# Fitting a helical minibinder to a thioesterase sheet

How does a helix grip a surface where greasy and charged side chains lie side by side? The target, a PaaI family thioesterase from Pseudomonadota, offers strands bearing leucine, isoleucine, arginine and aspartate, bordered by loops. Covering nonpolar groups is generally favorable, whereas taking water away from a charge carries a cost.

Target sequence: MAQSELDCTFPYDPVSDRLGITYARIADGVCLARLDAGPVHCNVFGVVHGAVLFAMADTAMGYALLNVLGGQLRLGSISVTANYLSPVPPGRVSARAALVRQGRTVAFLDCDIADAAGNVCACFSGIFHIRPADKDRQP

Starting binder, 82 residues: MSAQEQLEAELMALMKMFVAQNGGEVVPEGGEGEAKEKREVVDELLRMISGMSAKVFLYFDKMQDKMTLSQLKQILKFLKEQ

Predicted starting complex, target first:
Amino acid sequence: MAQSELDCTFPYDPVSDRLGITYARIADGVCLARLDAGPVHCNVFGVVHGAVLFAMADTAMGYALLNVLGGQLRLGSISVTANYLSPVPPGRVSARAALVRQGRTVAFLDCDIADAAGNVCACFSGIFHIRPADKDRQP
Amino acid sequence: MSAQEQLEAELMALMKMFVAQNGGEVVPEGGEGEAKEKREVVDELLRMISGMSAKVFLYFDKMQDKMTLSQLKQILKFLKEQ
């Protein structure tokens, strides 16, 4: 897939690379994830595995927060809740992660996933911790 | 209906009309210059709608290659006039 200005600047994620998930920085607090899901992504029923969708959403939410933190890797998920609304057939899968609220030490994110027909098929919510910035701590 | 909900409904209707005008088919890109310009317009549109509902945002992302550059520019003009 051709790279756009929106598709670069995230840290390398080996899991996403192995799965073929790509990410784009849309805006501060907004990340788009895409996957062309094939047989290797599917569960025994022939639909996209919930764990693959979870990986997309968890990573996209982390990247949306990372954008707001100026690329500083001082975050981590505390809790991620998945709501699988309908089966996801193989094909193009897209996810939008968005920052809902940022406090000093905690951030709230959501992520909706749509199937190739444009139907929202899964919704995620995430609570992330934020570590203090690595400024001079010996003021 | 809030102004934002009305805007999103109008945007959805406009996109669906354009997709339908192209028969729901992927629109072939022209040469390199047109492809680059289309990418730039799409990137700007994604940024402008990034705060809208997920349904609107993800529909645009899915359907962007089913609209012509001219149609995408009309969407951009529509949004900038709001």
């Amino acid at each position: 897939m051709a790279q756009s200005e929106l598709d670069c600047t995230f840290p390398y994620d080996p899991v996403s690379d192995r799965l073929g998930i790509t990410y784009a920085r849309i805006a501060d607090g907004v990340c788009l994830a895409r996957l062309d899901a094939g047989p290797v992504h599917c569960n025994v029923f022939g639909v996209v595995h919930g764990a693959v969708l979870f990986a997309m959403a968890d990573t996209a939410m982390g990247y949306a927060l990372l954008n707001v933190l100026g690329g500083q890797l001082r975050l981590g998920s505390i809790s991620v809740t998945a709501n699988y609304l309908s089966p996801v057939p193989p094909g193009r899968v897209s996810a939008r992660a968005a920052l809902v609220r940022q406090g000093r030490t905690v951030a709230f994110l959501d992520c909706d996933i749509a199937d190739a027909a444009g139907n929202v098929c899964a919704c995620f919510s995430g609570i992330f911790h934020i570590r203090p910035a690595d400024k001079d701590r010996q003021p | 209906m809030s102004a934002q909900e009305q805007l999103e409904a109008e945007l959805m209707a406009l996109m669906k009309m354009f997709v339908a005008q192209n028969g729901g088919e992927v629109v072939p890109e022209g040469g390199e210059g047109e492809a680059k310009e289309k990418r730039e317009v799409v990137d700007e549109l994604l940024r402008m709608i990034s705060g809208m509902s997920a349904k609107v945002f993800l529909y645009f992302d899915k359907m962007q290659d089913k609209m012509t550059l001219s149609q995408l520019k009309q969407i951009l003009k529509f949004l900038k006039e709001q």

Every structure and binding outcome here is computed, and none is measured. Each round makes its swaps in the baseline, the best binder so far. Residues belong to the binder unless identified as the target's.

## Helices 2 and 3 against the strands

Round 1. Leu46 rests on target Ile26. Asp61 touches target Leu32, forms a salt bridge with target Arg34, and hydrogen-bonds to target Arg92 and Ser94. What does L46K/D61S do to affinity?

Result: It lowers predicted affinity sharply. The binder has no reliable placement. Putting a charge beside isoleucine and removing a salt bridge could each be costly, but their effects cannot be separated.

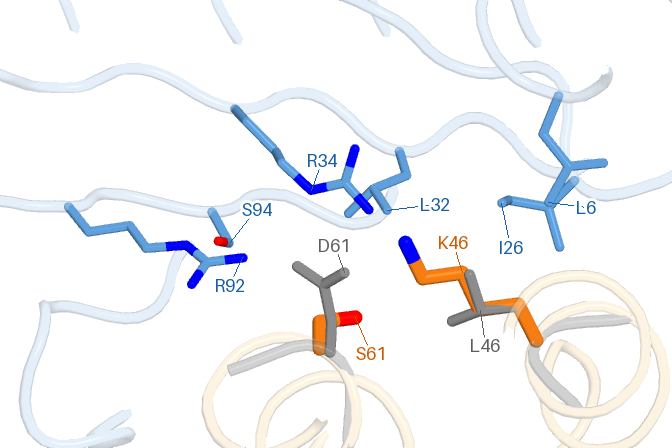
L46K/D61S near target Ile26, Leu32 and Arg34, with old side chains gray, new ones orange and target residues blue. The close-ups each come from a single predicted structure, whose polar contacts are dashed; the discussion ignores those that don't recur across predictions.

Round 2. Ile49, in helix 2, has no lasting target contact, while Asp61, in helix 3, pairs with target Arg34. Would I49T/D61E bind more weakly than the baseline, or more strongly?

Result: Much more strongly, the prediction says, and both swaps enter the baseline. Glu61 keeps target Leu32, Arg34 and Ser94 as partners, and Thr49 stays off the interface. Ser50 gains contact with target Ile26, and Lys62 moves its hydrogen bond from the backbone of target Ala116 to that of target Arg92. The longer acid may let the helices settle better, though Thr49 could also contribute.

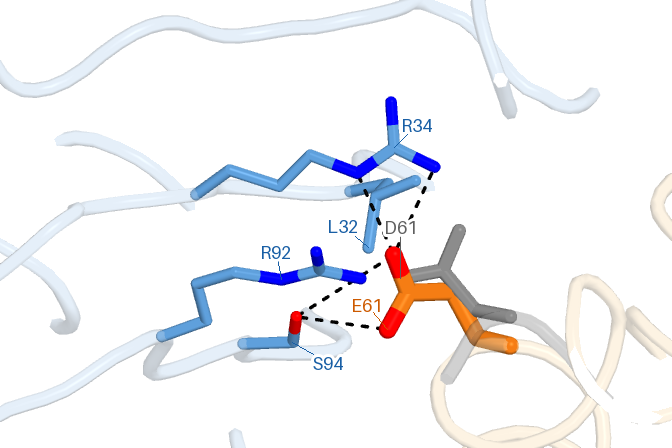
D61E with target Leu32, Arg34, Arg92 and Ser94.

Round 3. Along helix 2, Arg39 now lies against target Gln3, and Leu46 grazes target Leu6 and Ile26. With R39K/L46S, is binding tightened or loosened?

Result: Greatly loosened, by the look of the model, which finds no dependable bound arrangement. Both polar replacements of Leu46 accompany large declines, suggesting that its nonpolar bulk matters, but neither is tested alone.

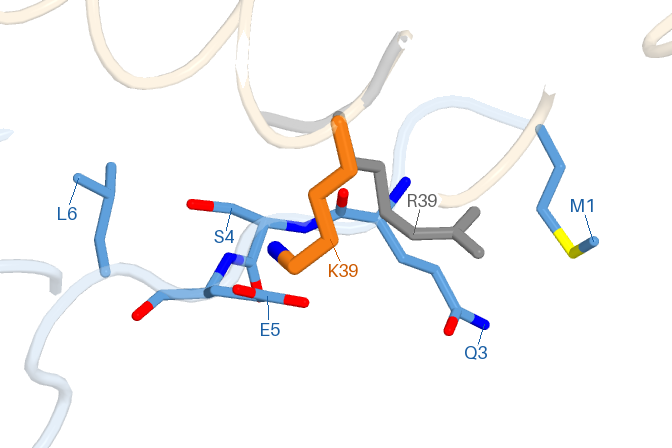
R39K near target Gln3, Ser4 and Glu5.

Round 4. In helix 3, Phe57 covers target Ile26 and Arg96, while Lys62 meets target Arg92, Ser94, Ala116 and Gly118. Does F57L/K62Y make a better or a worse binder?

Result: A far worse binder is predicted, and its position is uncertain. Leucine may fill the aromatic ring's space poorly, or tyrosine may crowd the target's loops.

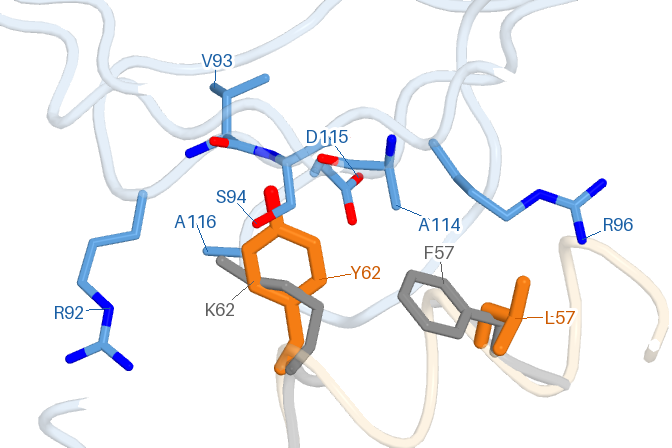
F57L/K62Y with target Arg92, Ser94, Arg96 and Ala116.

## Helix 1 and the rim

Round 5. Gln6, in helix 1, makes no persistent contact with the target. If we introduce Q6K, should we expect improvement?

Result: No, expect no meaningful change, so the baseline stands. Lys6 is also out of contact, which probably leaves its charge little to act on.

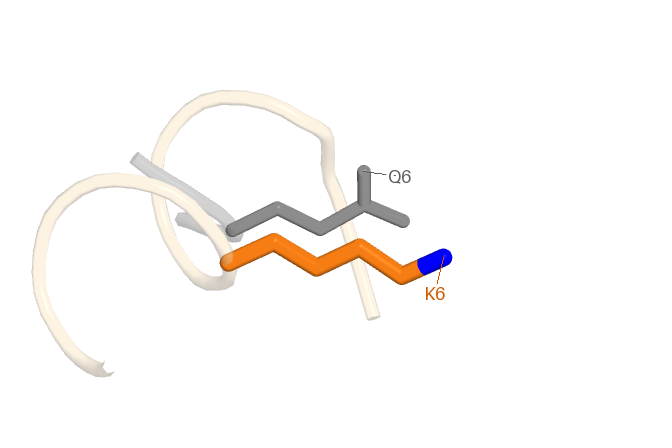
Q6K, with no target residue near enough to draw.

Round 6. Glu29, in a loop, brushes target Met1 and Ala2. Does E29S impair binding?

Result: No, predicted binding is left intact, though the swap is not kept. Ser29 gives up those faint contacts, suggesting that they contribute little.

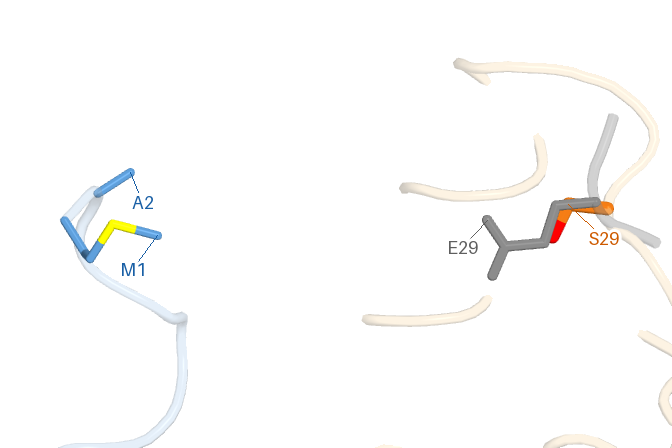
E29S beside target Met1 and Ala2.

Round 7. Met63, in helix 3, leans on target Ala117. What does M63V do to affinity?

Result: It leaves computed affinity about the same, and Met63 stays. The shorter valine no longer reaches the target consistently, so this edge contact appears dispensable.

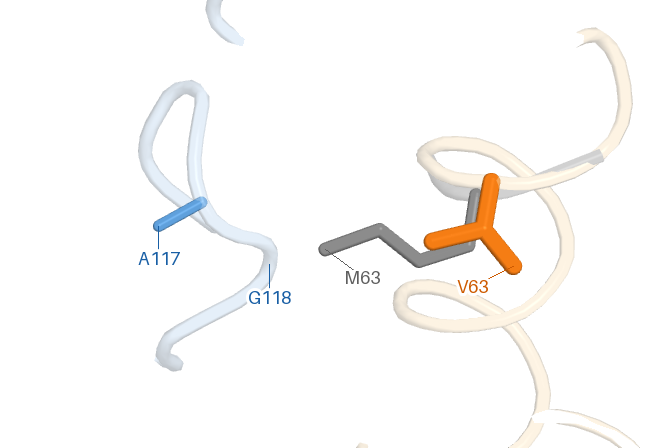
M63V beside target Ala117 and Gly118.

Round 8. Arg47, in helix 2, skims target Leu6 and Ile26, and Ser53, in the following loop, lightly meets target Arg96. Would R47A/S53K bind more weakly or more strongly?

Result: More weakly, according to the model. Ala47 still grazes target Ile26 and Lys53 target Arg96, but Asp43 loses its packing against target Leu6, as does Ser50 against target Ile26. Helix 2 may sit less snugly, whether from the lost arginine or the new positive charge near target Arg96.

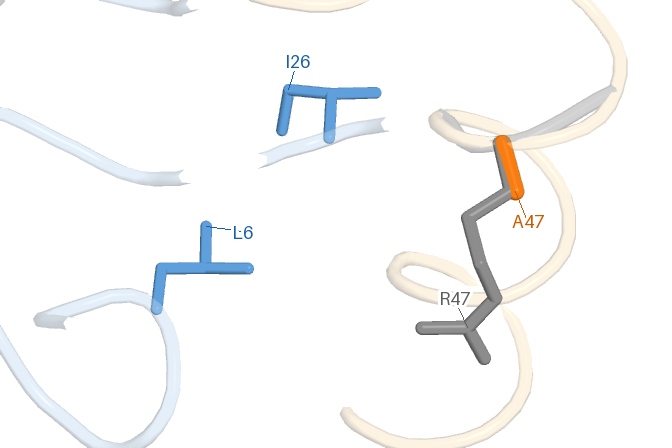
R47A near target Leu6 and Ile26.

## The ends of helices 2 and 3

Round 9. Ser50, late in helix 2, nestles against target Ile26 while its backbone hydrogen-bonds to target Arg96. With S50F, is binding tightened or loosened?

Result: Loosened severely in the prediction, with no trustworthy docking. A ring might seem suited to isoleucine, but where the backbone approaches this closely there is probably no room for one.

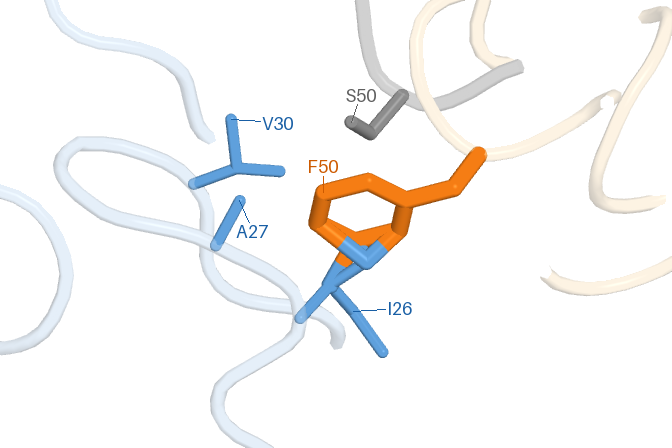
S50F with target Ile26, Ala27 and Val30.

Round 10. Asp65, in the loop after helix 3, forms a salt bridge with target Arg92. Does D65H give a better or a worse binder?

Result: A much worse one, as modelled. His65 holds no stable target contact. Histidine is mostly neutral, so losing the charge pair is the likely cause.

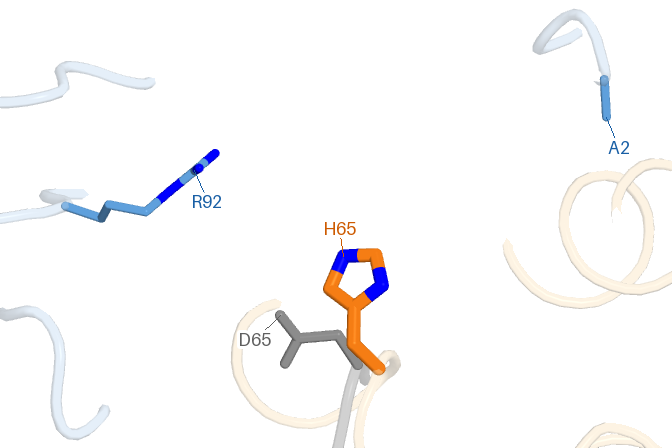
D65H with target Ala2 and Arg92.

Round 11. Glu29 just reaches target Met1 and Ala2, and Ser50 adjoins target Ile26 and Arg96. Should we expect E29Q/S50L to improve the binder?

Result: No, expect a steep decline. No convincing complex emerges. Since position 29 tolerates serine and position 50 rejects phenylalanine, leucine's bulk is the likelier culprit.

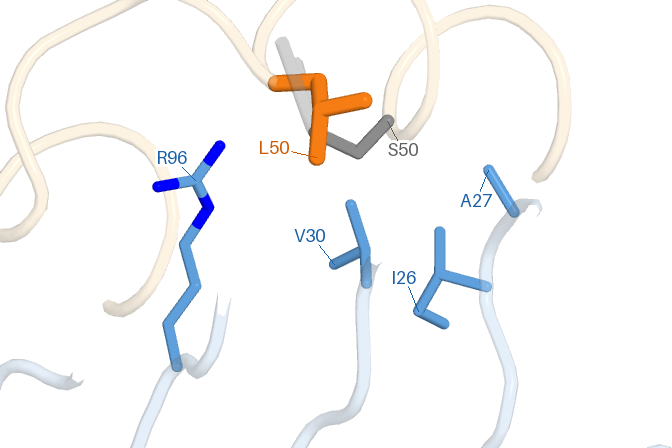
S50L among target Ile26, Ala27, Val30 and Arg96.

## The face of helix 3 and its neighbors

Round 12. Glu61 lies over target Leu32, pairs with target Arg34 and hydrogen-bonds to target Ser94. Does E61M impair binding?

Result: Yes, predicted binding is badly impaired, and the binder cannot be placed with confidence. Methionine offers similar reach without a carboxylate, which suggests that the polar interactions matter greatly.

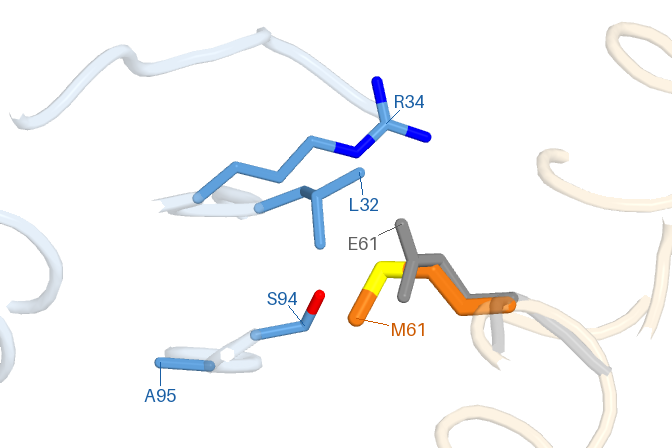
E61M near target Leu32, Arg34 and Ser94.

Round 13. Take the same Glu61, with its target partners Leu32, Arg34 and Ser94. What does E61W do to affinity?

Result: It lowers computed affinity drastically, leaving the bound geometry unresolved. Tryptophan can stack against arginine, but here its bulky ring apparently cannot stand in for an acid.

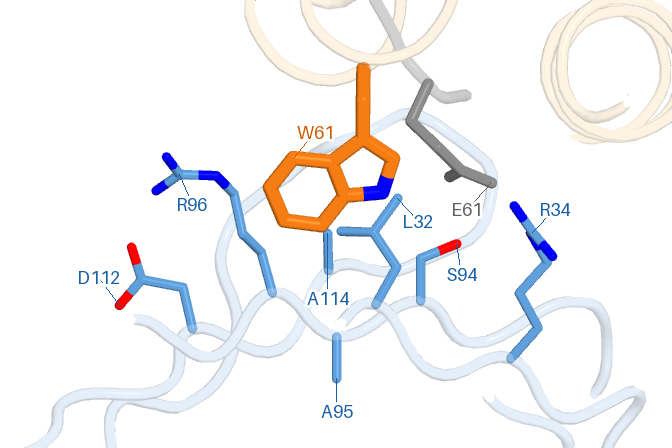
E61W with target Leu32, Arg34, Ser94 and Arg96.

Round 14. Lys55, early in helix 3, makes glancing contact with target Val120. Would K55E bind more weakly or more strongly?

Result: Far more weakly, by prediction. Glu55 keeps that slight contact, while Asp65 loses its salt bridge to target Arg92. Charge reversal may shift the helix, but the local contacts do not explain so large a drop.

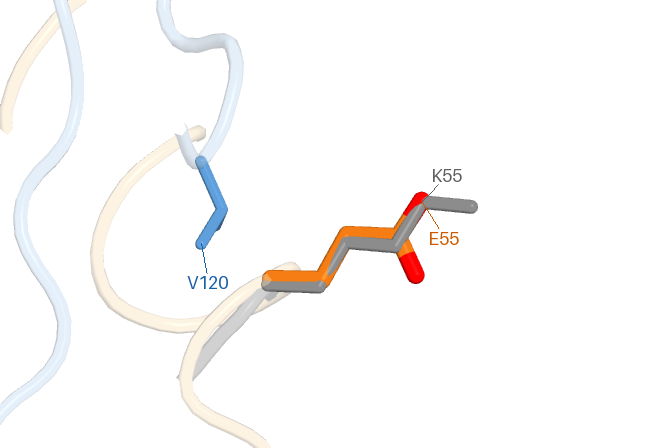
K55E beside target Val120.

Round 15. Ser50 meets target Ile26 and Arg96, and Ala54 sits against target Asp112. With S50N/A54R, is binding tightened or loosened?

Result: Loosened a great deal in the model, with no settled binding mode. Arginine could in principle pair with target Asp112, but both swaps enlarge small residues at close contacts, so crowding is plausible.

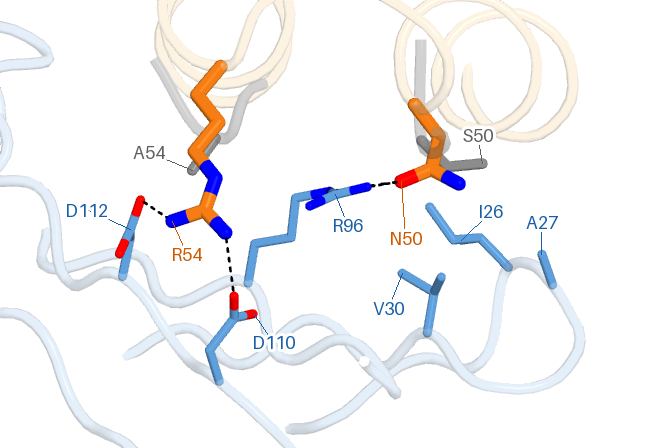
S50N/A54R near target Ile26, Arg96 and Asp112.

Round 16. Leu58 spreads across target Ser94, Ala95, Arg96, Asp112 and Ala114, while Ser50 abuts target Ile26. Does S50Y/L58A make the binder better or worse?

Result: Far worse, as computed, and the new contacts cannot be read reliably. Alanine probably leaves a hollow over the strands, yet tyrosine alone might explain the decline, given the outcome with Phe50.

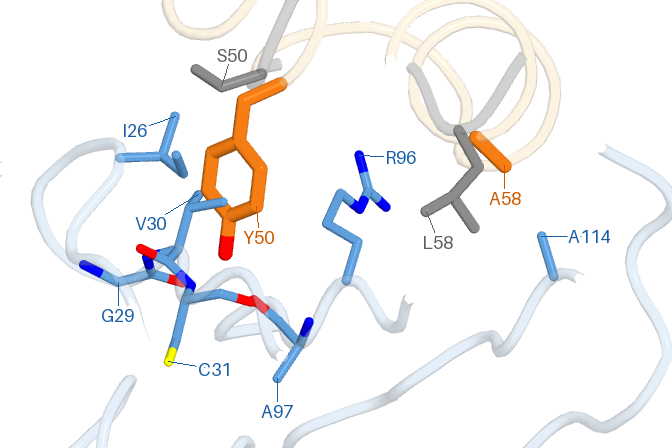
S50Y/L58A with target Ile26, Val30, Arg96 and Ala114.

Round 17. Lys62 hydrogen-bonds to target Ser94 and the backbone of target Arg92, lies near that arginine's charge, and touches target Ala116 and Gly118. If we introduce K62V, should we expect improvement?

Result: Yes, improvement is expected, and Val62 joins the baseline. It keeps the contacts with target Ala116 and Gly118, while Glu61 now also presses against target Ser94. Relief from repulsion between positive charges, together with a compact nonpolar fit, seems to outweigh the lost hydrogen bonds.

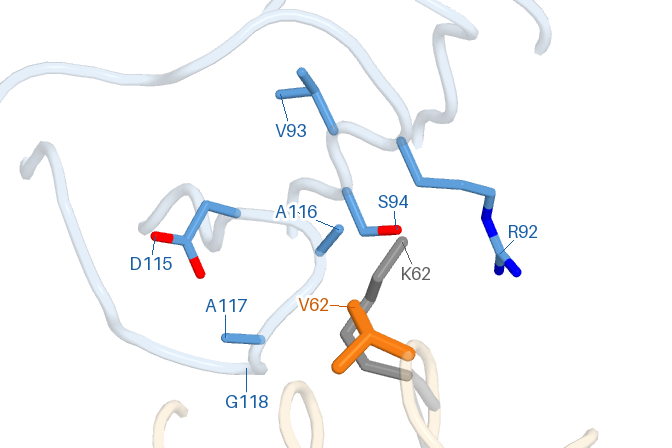
K62V among target Arg92, Ser94, Ala116 and Gly118.

Round 18. In this baseline, Arg47 rests on target Ile26, and Glu61 bridges to target Arg34 and Arg92 while touching target Leu32 and Ser94. Does R47K/E61A impair binding?

Result: Yes, modelled binding is impaired. Ala61 still touches target Leu32 and bonds through its backbone to target Arg34, but the salt bridges are gone. Lys47 and Leu46 settle on target Leu6, and Ser50 leaves target Ile26. Losing the acid is a likely cause, though changes along helix 2 may share the blame.

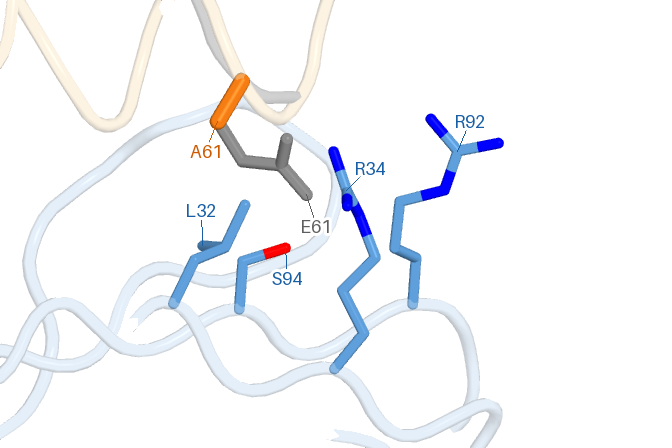
E61A with target Leu32, Arg34, Arg92 and Ser94.

## The whole interface

The best design carries I49T/D61E/K62V. It has a confidently modelled interface and is predicted to bind far better than the starting design.

Final sequence: MSAQEQLEAELMALMKMFVAQNGGEVVPEGGEGEAKEKREVVDELLRMTSGMSAKVFLYFEVMQDKMTLSQLKQILKFLKEQ

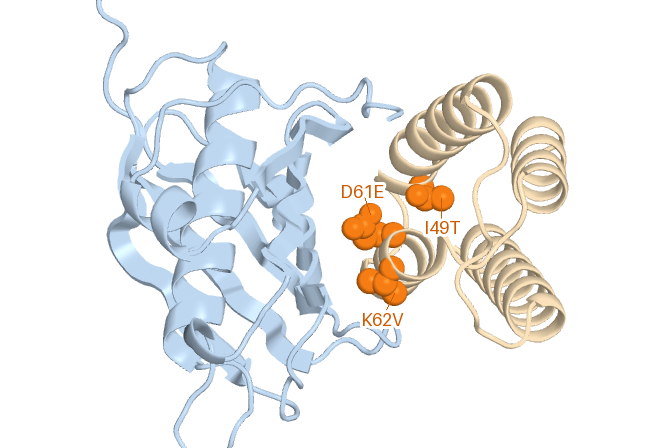
The final complex, with the target pale blue, the binder pale orange and the side chains changed by I49T/D61E/K62V as orange spheres.

So what does this target want? The predictions favor an acid at binder position 61, with glutamate reaching target Arg34, Arg92 and Ser94. Next door, they favor a compact, uncharged Val62 against target Ala116 and Gly118. Position 50 seems to need a small side chain, since every variant that enlarges the serine fares much worse.

Phe57 and Leu58 supply the nonpolar cover over the strands, flanked by Leu46, Arg47 and the small Ala54. The predictions support keeping these, although the evidence comes from paired swaps. Single swaps argue for keeping Lys55 and Asp65, even though the Asp65 salt bridge is absent from the final interface. Positions 6, 29 and 63 tolerate the single swaps tried there.

The changes to avoid, as modelled, are added bulk at position 50, loss of the acid at 61 or 65, a negative charge at 55, and a positive charge close to target Arg92.